The target was the 50S ribosomal protein L7ae-like protein from Clostridia, a member of a family known for binding RNA. The site combined a largely hydrophobic stretch of its strands with the flanking helices and loops, and had charged and polar residues around the edges. The binder was an antibody Fv with a heavy and a light chain. Every structure and every statement about binding here came from computation, and none from experiment.

The target sequence, which may be one domain of the protein: MLDELKNGRKTVGIKQSLKAVEAGTARLLFIAKDADEKVVGNLKVLAQNSSIEIVYVDTMKQLGKACGIEVGASAACLLK

The starting design: VH: EVQLVQSGAEVKKPGSSVKVSCKASGGSSDLNLYSWVRQAPGQGLEWMGAILPLFDLTNYAQKFQGRVTITADESTSTAYMELSSLRSEDTAVYYCARRNLLTNSPDYWGQGTLVTVSS VL: NFMLTQPHSVSESPGKTVTISCTRSSGSIGFNYVQWYQQRPGSAPTTVIYENNKRPSGVPDRFSGSIDSSSNSASLTISGLKTEDEADYYCQSYAGNVLKAVFGGGTKLTVL

Backbone model:
């Protein structure tokens, strides 16, 4: 069964999610609670200043799986 | 259009529990955020908690922590709110609301469920 | 952790414009989207504005939403006021997470 998030317009990972937020193309940000604050901290601040809604997911493993990848993800975005 | 239908009114004794259901029809079954909000007679809306079933994520207002349990069954598009150790001040109309985070929908609201707690 | 403060009541005549404020006590109003709900007497709430300024399908364009960083507030503006607009109005935002909502105390709008 295909999850809608797995096949949706998104970025996966901190670098691509930062680019989407900076470009103004992100509308919803997912952040894993077990991600290192040094990794996700700047993304959180940028998203907050941009009025982007955030979902905090329990683990990077859970977020990666929902995005359709075999590894953990610290962050992901849904695009406009 | 999404329609939310809640279970019927209940009369409960202090110390008991109530479980209210909220069945959604229409819309996507993925990335749905269900929220529970209550309204005591003559009072405003009071947020109780929410669930995002895709990630099995729940969060509860501090006031209800330990007494409220919010669950969902995605196979039936139904959310549940259970409030235990009921008191007279829990007399209220209990609302569910749902928005879809993937399609970026507004919240759609159920019709409300009156729960009366009296001895 | 913050509060959203609304006036308890506002009133205005049919055909006029009313603005209902929603002031955030800490942190920027711009950090999280603001929703507005209308609740007519005896009825469930309905969404009239979401994501600061978007209208759901079926909501007239005389309803508009805005935010103002200088007053740290959101506003619901209803122009061309009709008697059917008489209702309670609630603002709502998120506390940094869409799984944590904060509601304003509500505003009773009277149309006279």

Residues are numbered sequentially along each chain, not by an antibody scheme. In the starting model, heavy CDR-H2 covered the hydrophobic surface, with heavy Phe55 lying among target residues such as Phe30, Val57 and Leu63. Heavy CDR-H3 reached target Glu4, Arg27 and Leu28, and heavy Arg99 formed a salt bridge with target Glu53. The light chain met the target between Gln48 and Tyr56. Each round was compared with the baseline, meaning the best design up to that point.

Round 1 mutated heavy Phe55 to His, and the variant was predicted to bind far worse. The phenylalanine had packed against target Leu5, Phe30, Val57, Gln62, Leu63 and Ala66, with a hydrogen bond from its backbone to Gln62. The variant could not be placed reliably, so its contacts were unknown. Histidine is smaller and more polar, which probably made it a poor match for this mostly nonpolar patch. The starting design remained the baseline.

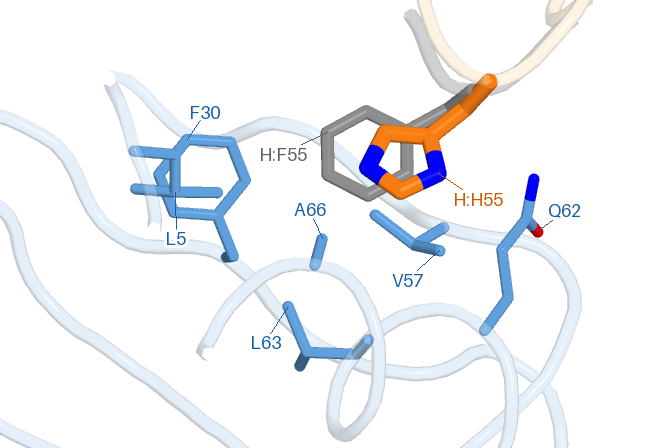
Heavy Phe55 to His is laid onto the earlier pose, with the old side chain gray, the new one orange, and target Leu5, Phe30, Val57, Gln62, Leu63 and Ala66 blue. Throughout, dashed lines are the polar contacts of just the one model drawn; a bond that most other predictions lack is treated as absent in the text.

Round 2 combined heavy Asp30 to Thr, heavy Leu52 to Lys and light Phe31 to Trp, with a strongly negative predicted effect. Heavy Asp30 had hydrogen-bonded to the backbone of target Glu4, heavy Leu52 had rested on target Val55, and light Phe31 on target Gln48. No dependable model of the new complex emerged. Putting a charged lysine against a valine was a plausible cause, but the mutations were not separated, and all were dropped.

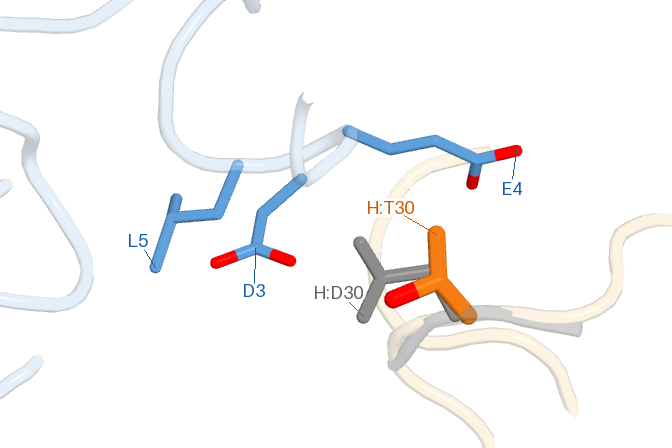
Heavy Asp30 to Thr is overlaid on the earlier pose beside target Asp3, Glu4 and Leu5.

Round 3 changed heavy Leu101 to Val, light Gly30 to Ser and light Phe31 to Thr. This variant was also predicted to bind far worse and was set aside. In the baseline, heavy Leu101 lay against target Leu28, and the backbones of heavy Leu101 and light Gly30 hydrogen-bonded to target Arg27 and Ser51, respectively. The shorter valine and threonine may have lost their reach to target Leu28 and Gln48, or replacing glycine may have strained the light loop. The variant's placement was too uncertain to tell.

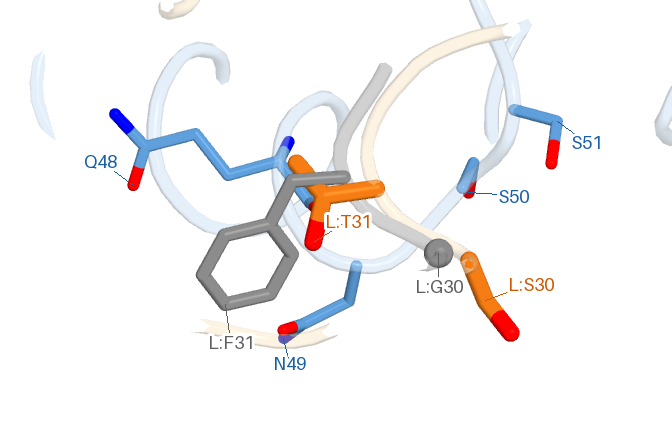
Light Phe31 to Thr and light Gly30 to Ser are shown with target Gln48, Asn49, Ser50 and Ser51.

In round 4, heavy Leu102 to Ala had a positive predicted effect and gave a new baseline. The leucine had touched target Glu4 and Leu78 and made a backbone hydrogen bond to target Arg27. Alanine kept only the Glu4 contact, while heavy Asp30 gained one with target Asp3. The lost contacts did not explain an improvement, although a smaller side chain may have let the neighbouring loops settle more comfortably.

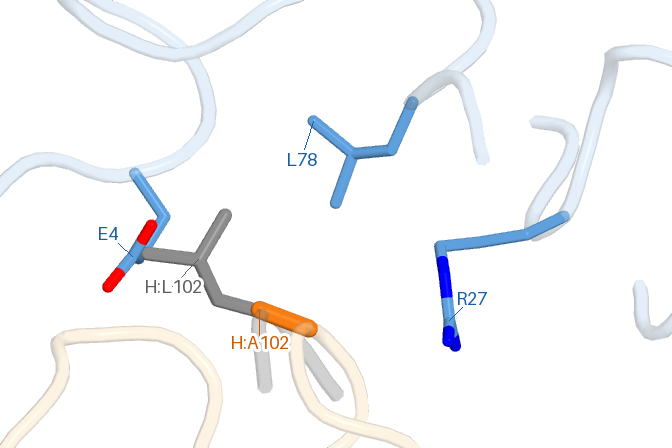
Heavy Leu102 to Ala is shown with target Glu4, Arg27 and Leu78.

Round 5 brought together heavy Phe55 to Tyr, heavy Leu57 to Ile and heavy Asn104 to Trp, and the result was predicted to bind far worse. The original side chains had contacted the hydrophobic patch, target Val57 and target Arg27, respectively, and the variant found no convincing position on the target. A buried tyrosine hydroxyl, the altered branching of isoleucine or the bulk of tryptophan could each have contributed. None was carried forward.

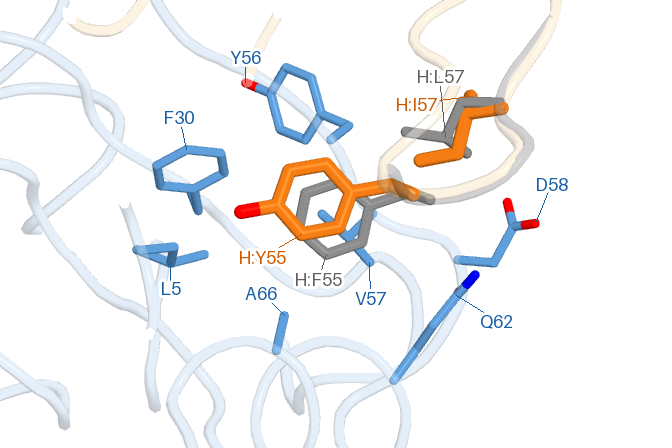
Heavy Phe55 to Tyr and heavy Leu57 to Ile are laid onto the earlier pose among target residues including Phe30, Val57 and Gln62.

Round 6, light Val98 to Ile, left predicted binding about the same. Both residues packed against target Glu53 and paired backbone to backbone with target Ile54. Isoleucine also reached target Val55, and light Tyr94 picked up a contact with target Glu53. The backbone bond may have mattered more here than a little extra packing, and the baseline kept its valine.

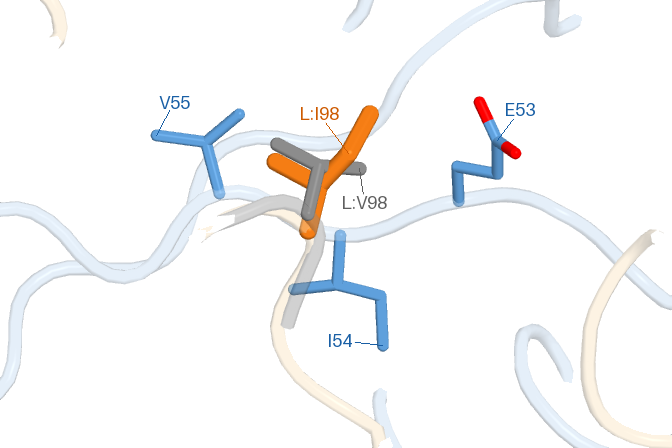
Light Val98 to Ile appears beside target Glu53, Ile54 and Val55.

Round 7 mutated heavy Asn104 to Asp, and the predicted effect was neutral. An acid might have been expected to pair with target Arg27, but the aspartate only grazed it, whereas the asparagine had packed against it. That arginine instead gained a salt bridge with light Glu51 and a hydrogen bond with the backbone of heavy Thr103, while coming close to the like charge of heavy Arg99. These changes may have cancelled out, and the baseline stood.

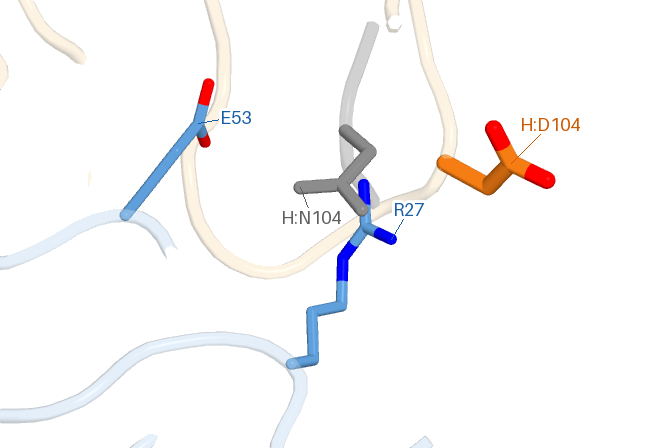
Heavy Asn104 to Asp is shown with target Arg27 and Glu53.

Round 8 applied heavy Phe55 to His to the baseline that now carried heavy Ala102. Again the variant was predicted to bind far worse and was discarded. Phenylalanine had the same contacts as in round 1, and histidine again yielded no trustworthy complex. The agreement across both backgrounds suggested that this patch needed a nonpolar ring.

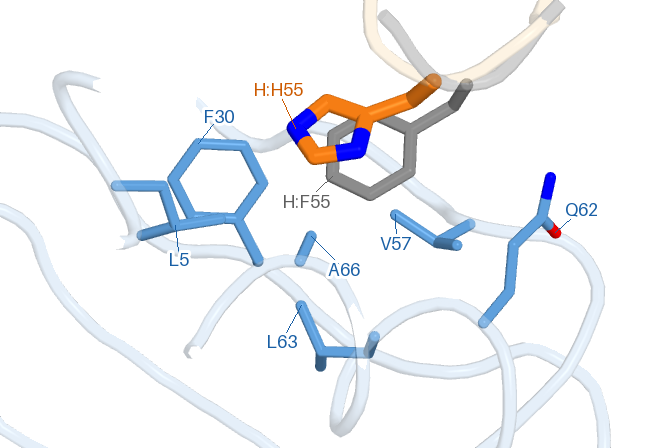
Heavy Phe55 to His is overlaid on the earlier pose with target Leu5, Phe30, Val57, Gln62, Leu63 and Ala66.

Round 9 changed heavy Thr103 to Arg, and the design was predicted to bind far better, becoming the baseline. Threonine had only brushed target Arg27, whereas the long, positively charged arginine formed a salt bridge with target Glu4. Heavy Ser29 also gained a hydrogen bond and packing with that glutamate, and heavy Ser28 bonded to the backbone of target Met1. Heavy Phe55 lost its backbone bond to target Gln62, a cost apparently outweighed by the charge pair and the added contacts near the target's N-terminus.

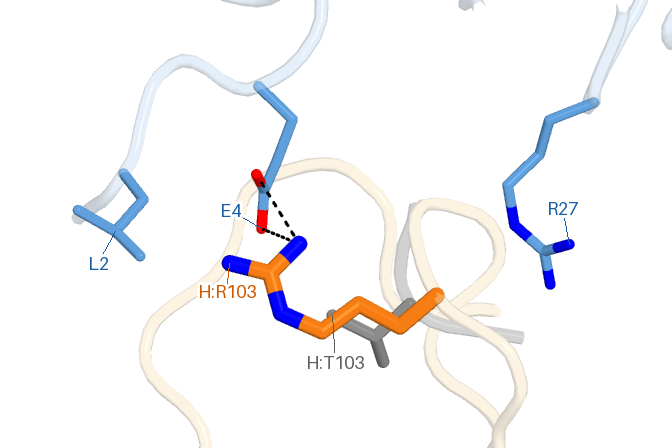
Heavy Thr103 to Arg is shown with target Leu2, Glu4 and Arg27.

For heavy Ser29 to Val, in round 10, the predicted effect was negative. Valine has no hydroxyl to continue the serine's hydrogen bond to target Glu4, and it lay against target Leu2 instead. The bond from heavy Ser28 to target Met1 disappeared, as did the packing of heavy Leu31 against target Glu4. The new nonpolar contact seemed a poor trade for these interactions, and serine stayed.

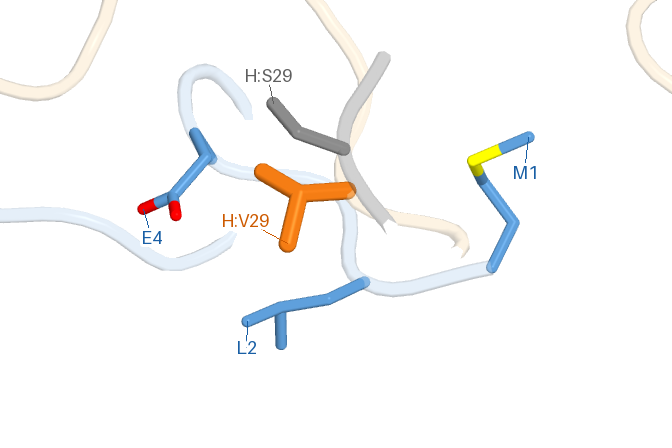
Heavy Ser29 to Val appears with target Met1, Leu2 and Glu4.

Round 11 mutated heavy Ser105 to His and made no appreciable difference to predicted binding. Neither residue held a consistent contact with the target, which probably explained the tolerance. Heavy Asn104 lost a hydrogen bond to target Arg27 at no evident cost. The mutation was not kept.

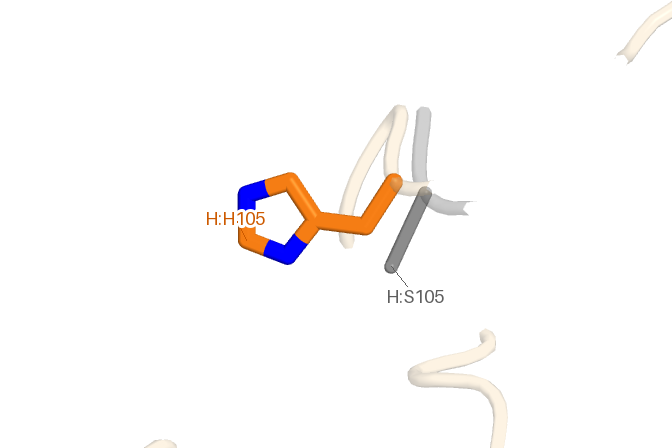
Heavy Ser105 to His is shown with no target residue close enough to be drawn.

With heavy Asn100 to Phe, in round 12, the design was predicted to bind about as well as the baseline, which stayed in place. The asparagine had been in marginal contact with target Glu4, and the phenylalanine found no lasting partner, although heavy Asp30 gained a contact with target Leu2. Extra hydrophobic surface seemed to offer little without a part of the target to cover.

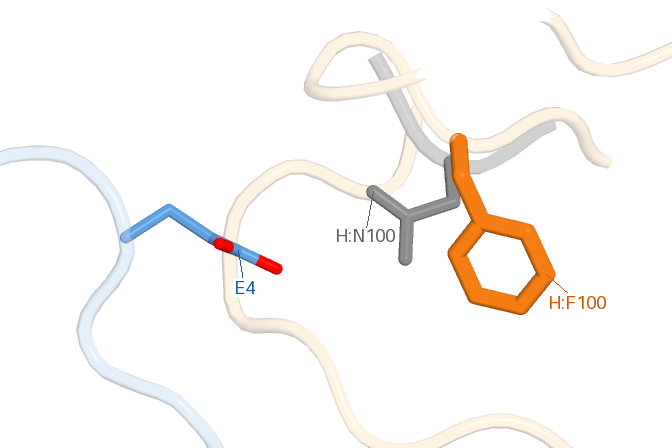
Heavy Asn100 to Phe is shown with target Glu4.

Round 13 changed heavy Leu57 to Phe, with a large negative predicted effect. In this baseline, the leucine only skimmed target Lys33, Val55, Tyr56 and Asp58. The phenylalanine pressed against target Asp58, while heavy Phe55 lost contact with target Leu63 and heavy Ser28 lost its bond to target Met1. The larger ring may have crowded the charged residue and shifted the binder away from more useful contacts. Leucine was retained.

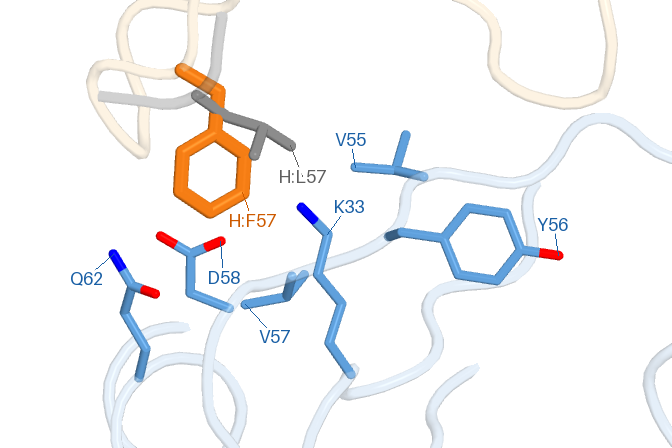
Heavy Leu57 to Phe appears among target Lys33, Val55, Tyr56, Val57, Asp58 and Gln62.

Round 14 combined heavy Asp30 to Asn, heavy Pro53 to Leu and light Leu99 to Met. The variant was predicted to bind better, and all three mutations entered the baseline. Heavy Asp30 had sat near the like charge of target Asp3. Asparagine hydrogen-bonded to Asp3 instead of the backbone of target Glu4, while keeping the packing against target Met1 and Asp3 and the backbone pairing with target Leu2.

Neither heavy Leu53 nor light Met99 made steady contact with the target. However, heavy Leu54 gained packing against target Leu5 and Phe30, and heavy Asn100 bonded to target Glu4. Heavy Ser28 lost its bond to target Met1, and heavy Ser29 its packing against target Glu4. Relief of charge repulsion and a reshaped CDR-H2 were both plausible, and no single mutation could be credited.

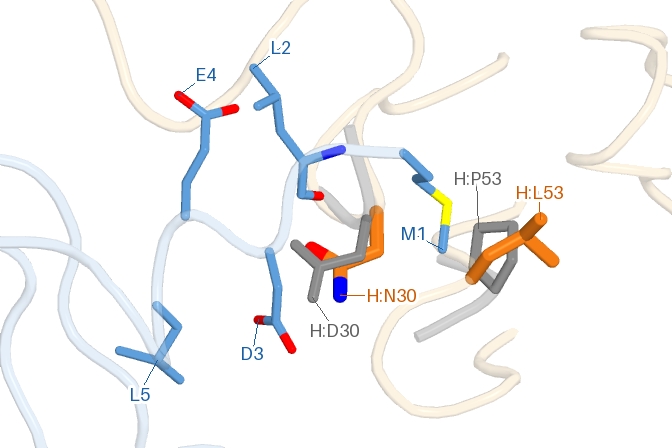
Heavy Asp30 to Asn and heavy Pro53 to Leu are shown with target Met1 through Leu5.

Round 15 changed heavy Ser28 to Arg, heavy Asn30 to Ser and heavy Asn104 to Asp, and predicted binding was essentially unchanged. Heavy positions 28 and 30 kept their backbone bonds with target Leu2. Heavy Ser30 still hydrogen-bonded to target Asp3, though without the asparagine's packing, and heavy position 104 stayed at the fringe of target Arg27. Heavy Leu54 lost contact with target Leu5, and heavy Phe55 with target Phe30 and Leu63. The contacts did not explain why these losses cost so little. The baseline was kept.

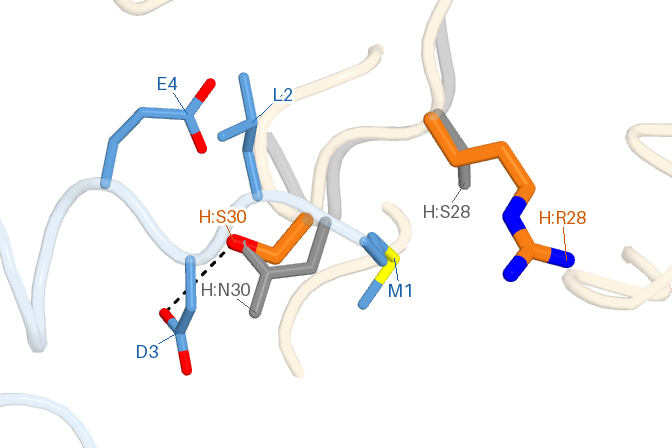
Heavy Asn30 to Ser and heavy Ser28 to Arg appear with target Met1, Leu2, Asp3 and Glu4.

In round 16, heavy Ser29 to Gln gave a variant that was predicted to bind worse and was not adopted. Like valine, glutamine gave up the hydrogen bond to target Glu4 and rested against target Leu2. Since glutamine can donate hydrogen bonds, polarity alone appeared insufficient, and serine's short reach probably mattered too.

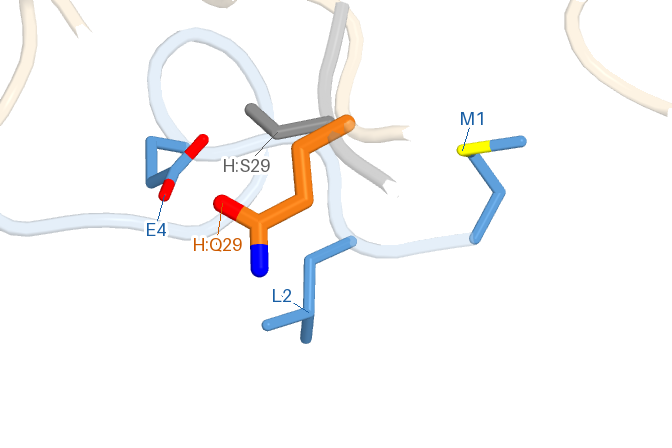
Heavy Ser29 to Gln is shown with target Met1, Leu2 and Glu4.

The best design overall came from round 14 and was predicted to bind far better than the start, with a confidently modelled interface. It carried heavy Asp30 to Asn, heavy Pro53 to Leu, heavy Leu102 to Ala, heavy Thr103 to Arg and light Leu99 to Met.

The final design: VH: EVQLVQSGAEVKKPGSSVKVSCKASGGSSNLNLYSWVRQAPGQGLEWMGAILLLFDLTNYAQKFQGRVTITADESTSTAYMELSSLRSEDTAVYYCARRNLARNSPDYWGQGTLVTVSS VL: NFMLTQPHSVSESPGKTVTISCTRSSGSIGFNYVQWYQQRPGSAPTTVIYENNKRPSGVPDRFSGSIDSSSNSASLTISGLKTEDEADYYCQSYAGNVMKAVFGGGTKLTVL

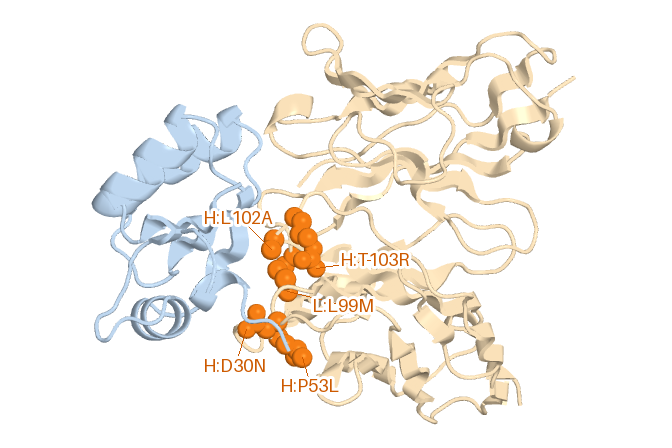
The whole final complex is shown with the target pale blue, the binder pale orange and the side chains that differ from the start as orange spheres.

The predictions favored a binder that covered the target's hydrophobic surface and complemented its acidic N-terminal segment. Heavy Phe55 anchored the nonpolar contact, accompanied by leucines at heavy positions 31, 52, 54 and 101. Around target Glu4, the preferred heavy residues were a positively charged Arg103, a small Ala102 and a short hydrogen-bond donor, Ser29. A neutral polar residue at heavy position 30 appeared to suit target Asp3, although it was never tested alone. Heavy Arg99 and light Glu51 formed salt bridges with target Glu53 and Arg27, respectively, but neither was varied, and light position 98 kept its backbone bond to target Ile54 with either valine or isoleucine.

The predictions disfavored histidine at heavy position 55, a bulky ring at heavy 57, and valine or glutamine at heavy 29. Lysine at heavy 52, tyrosine at heavy 55 and the replacements of light Phe31 were among the mutations seen only in unfavorable combinations, so their individual effects remained uncertain. The single mutations at heavy 100, 104 and 105, whose new side chains made little or no contact with the target, brought no predicted gain.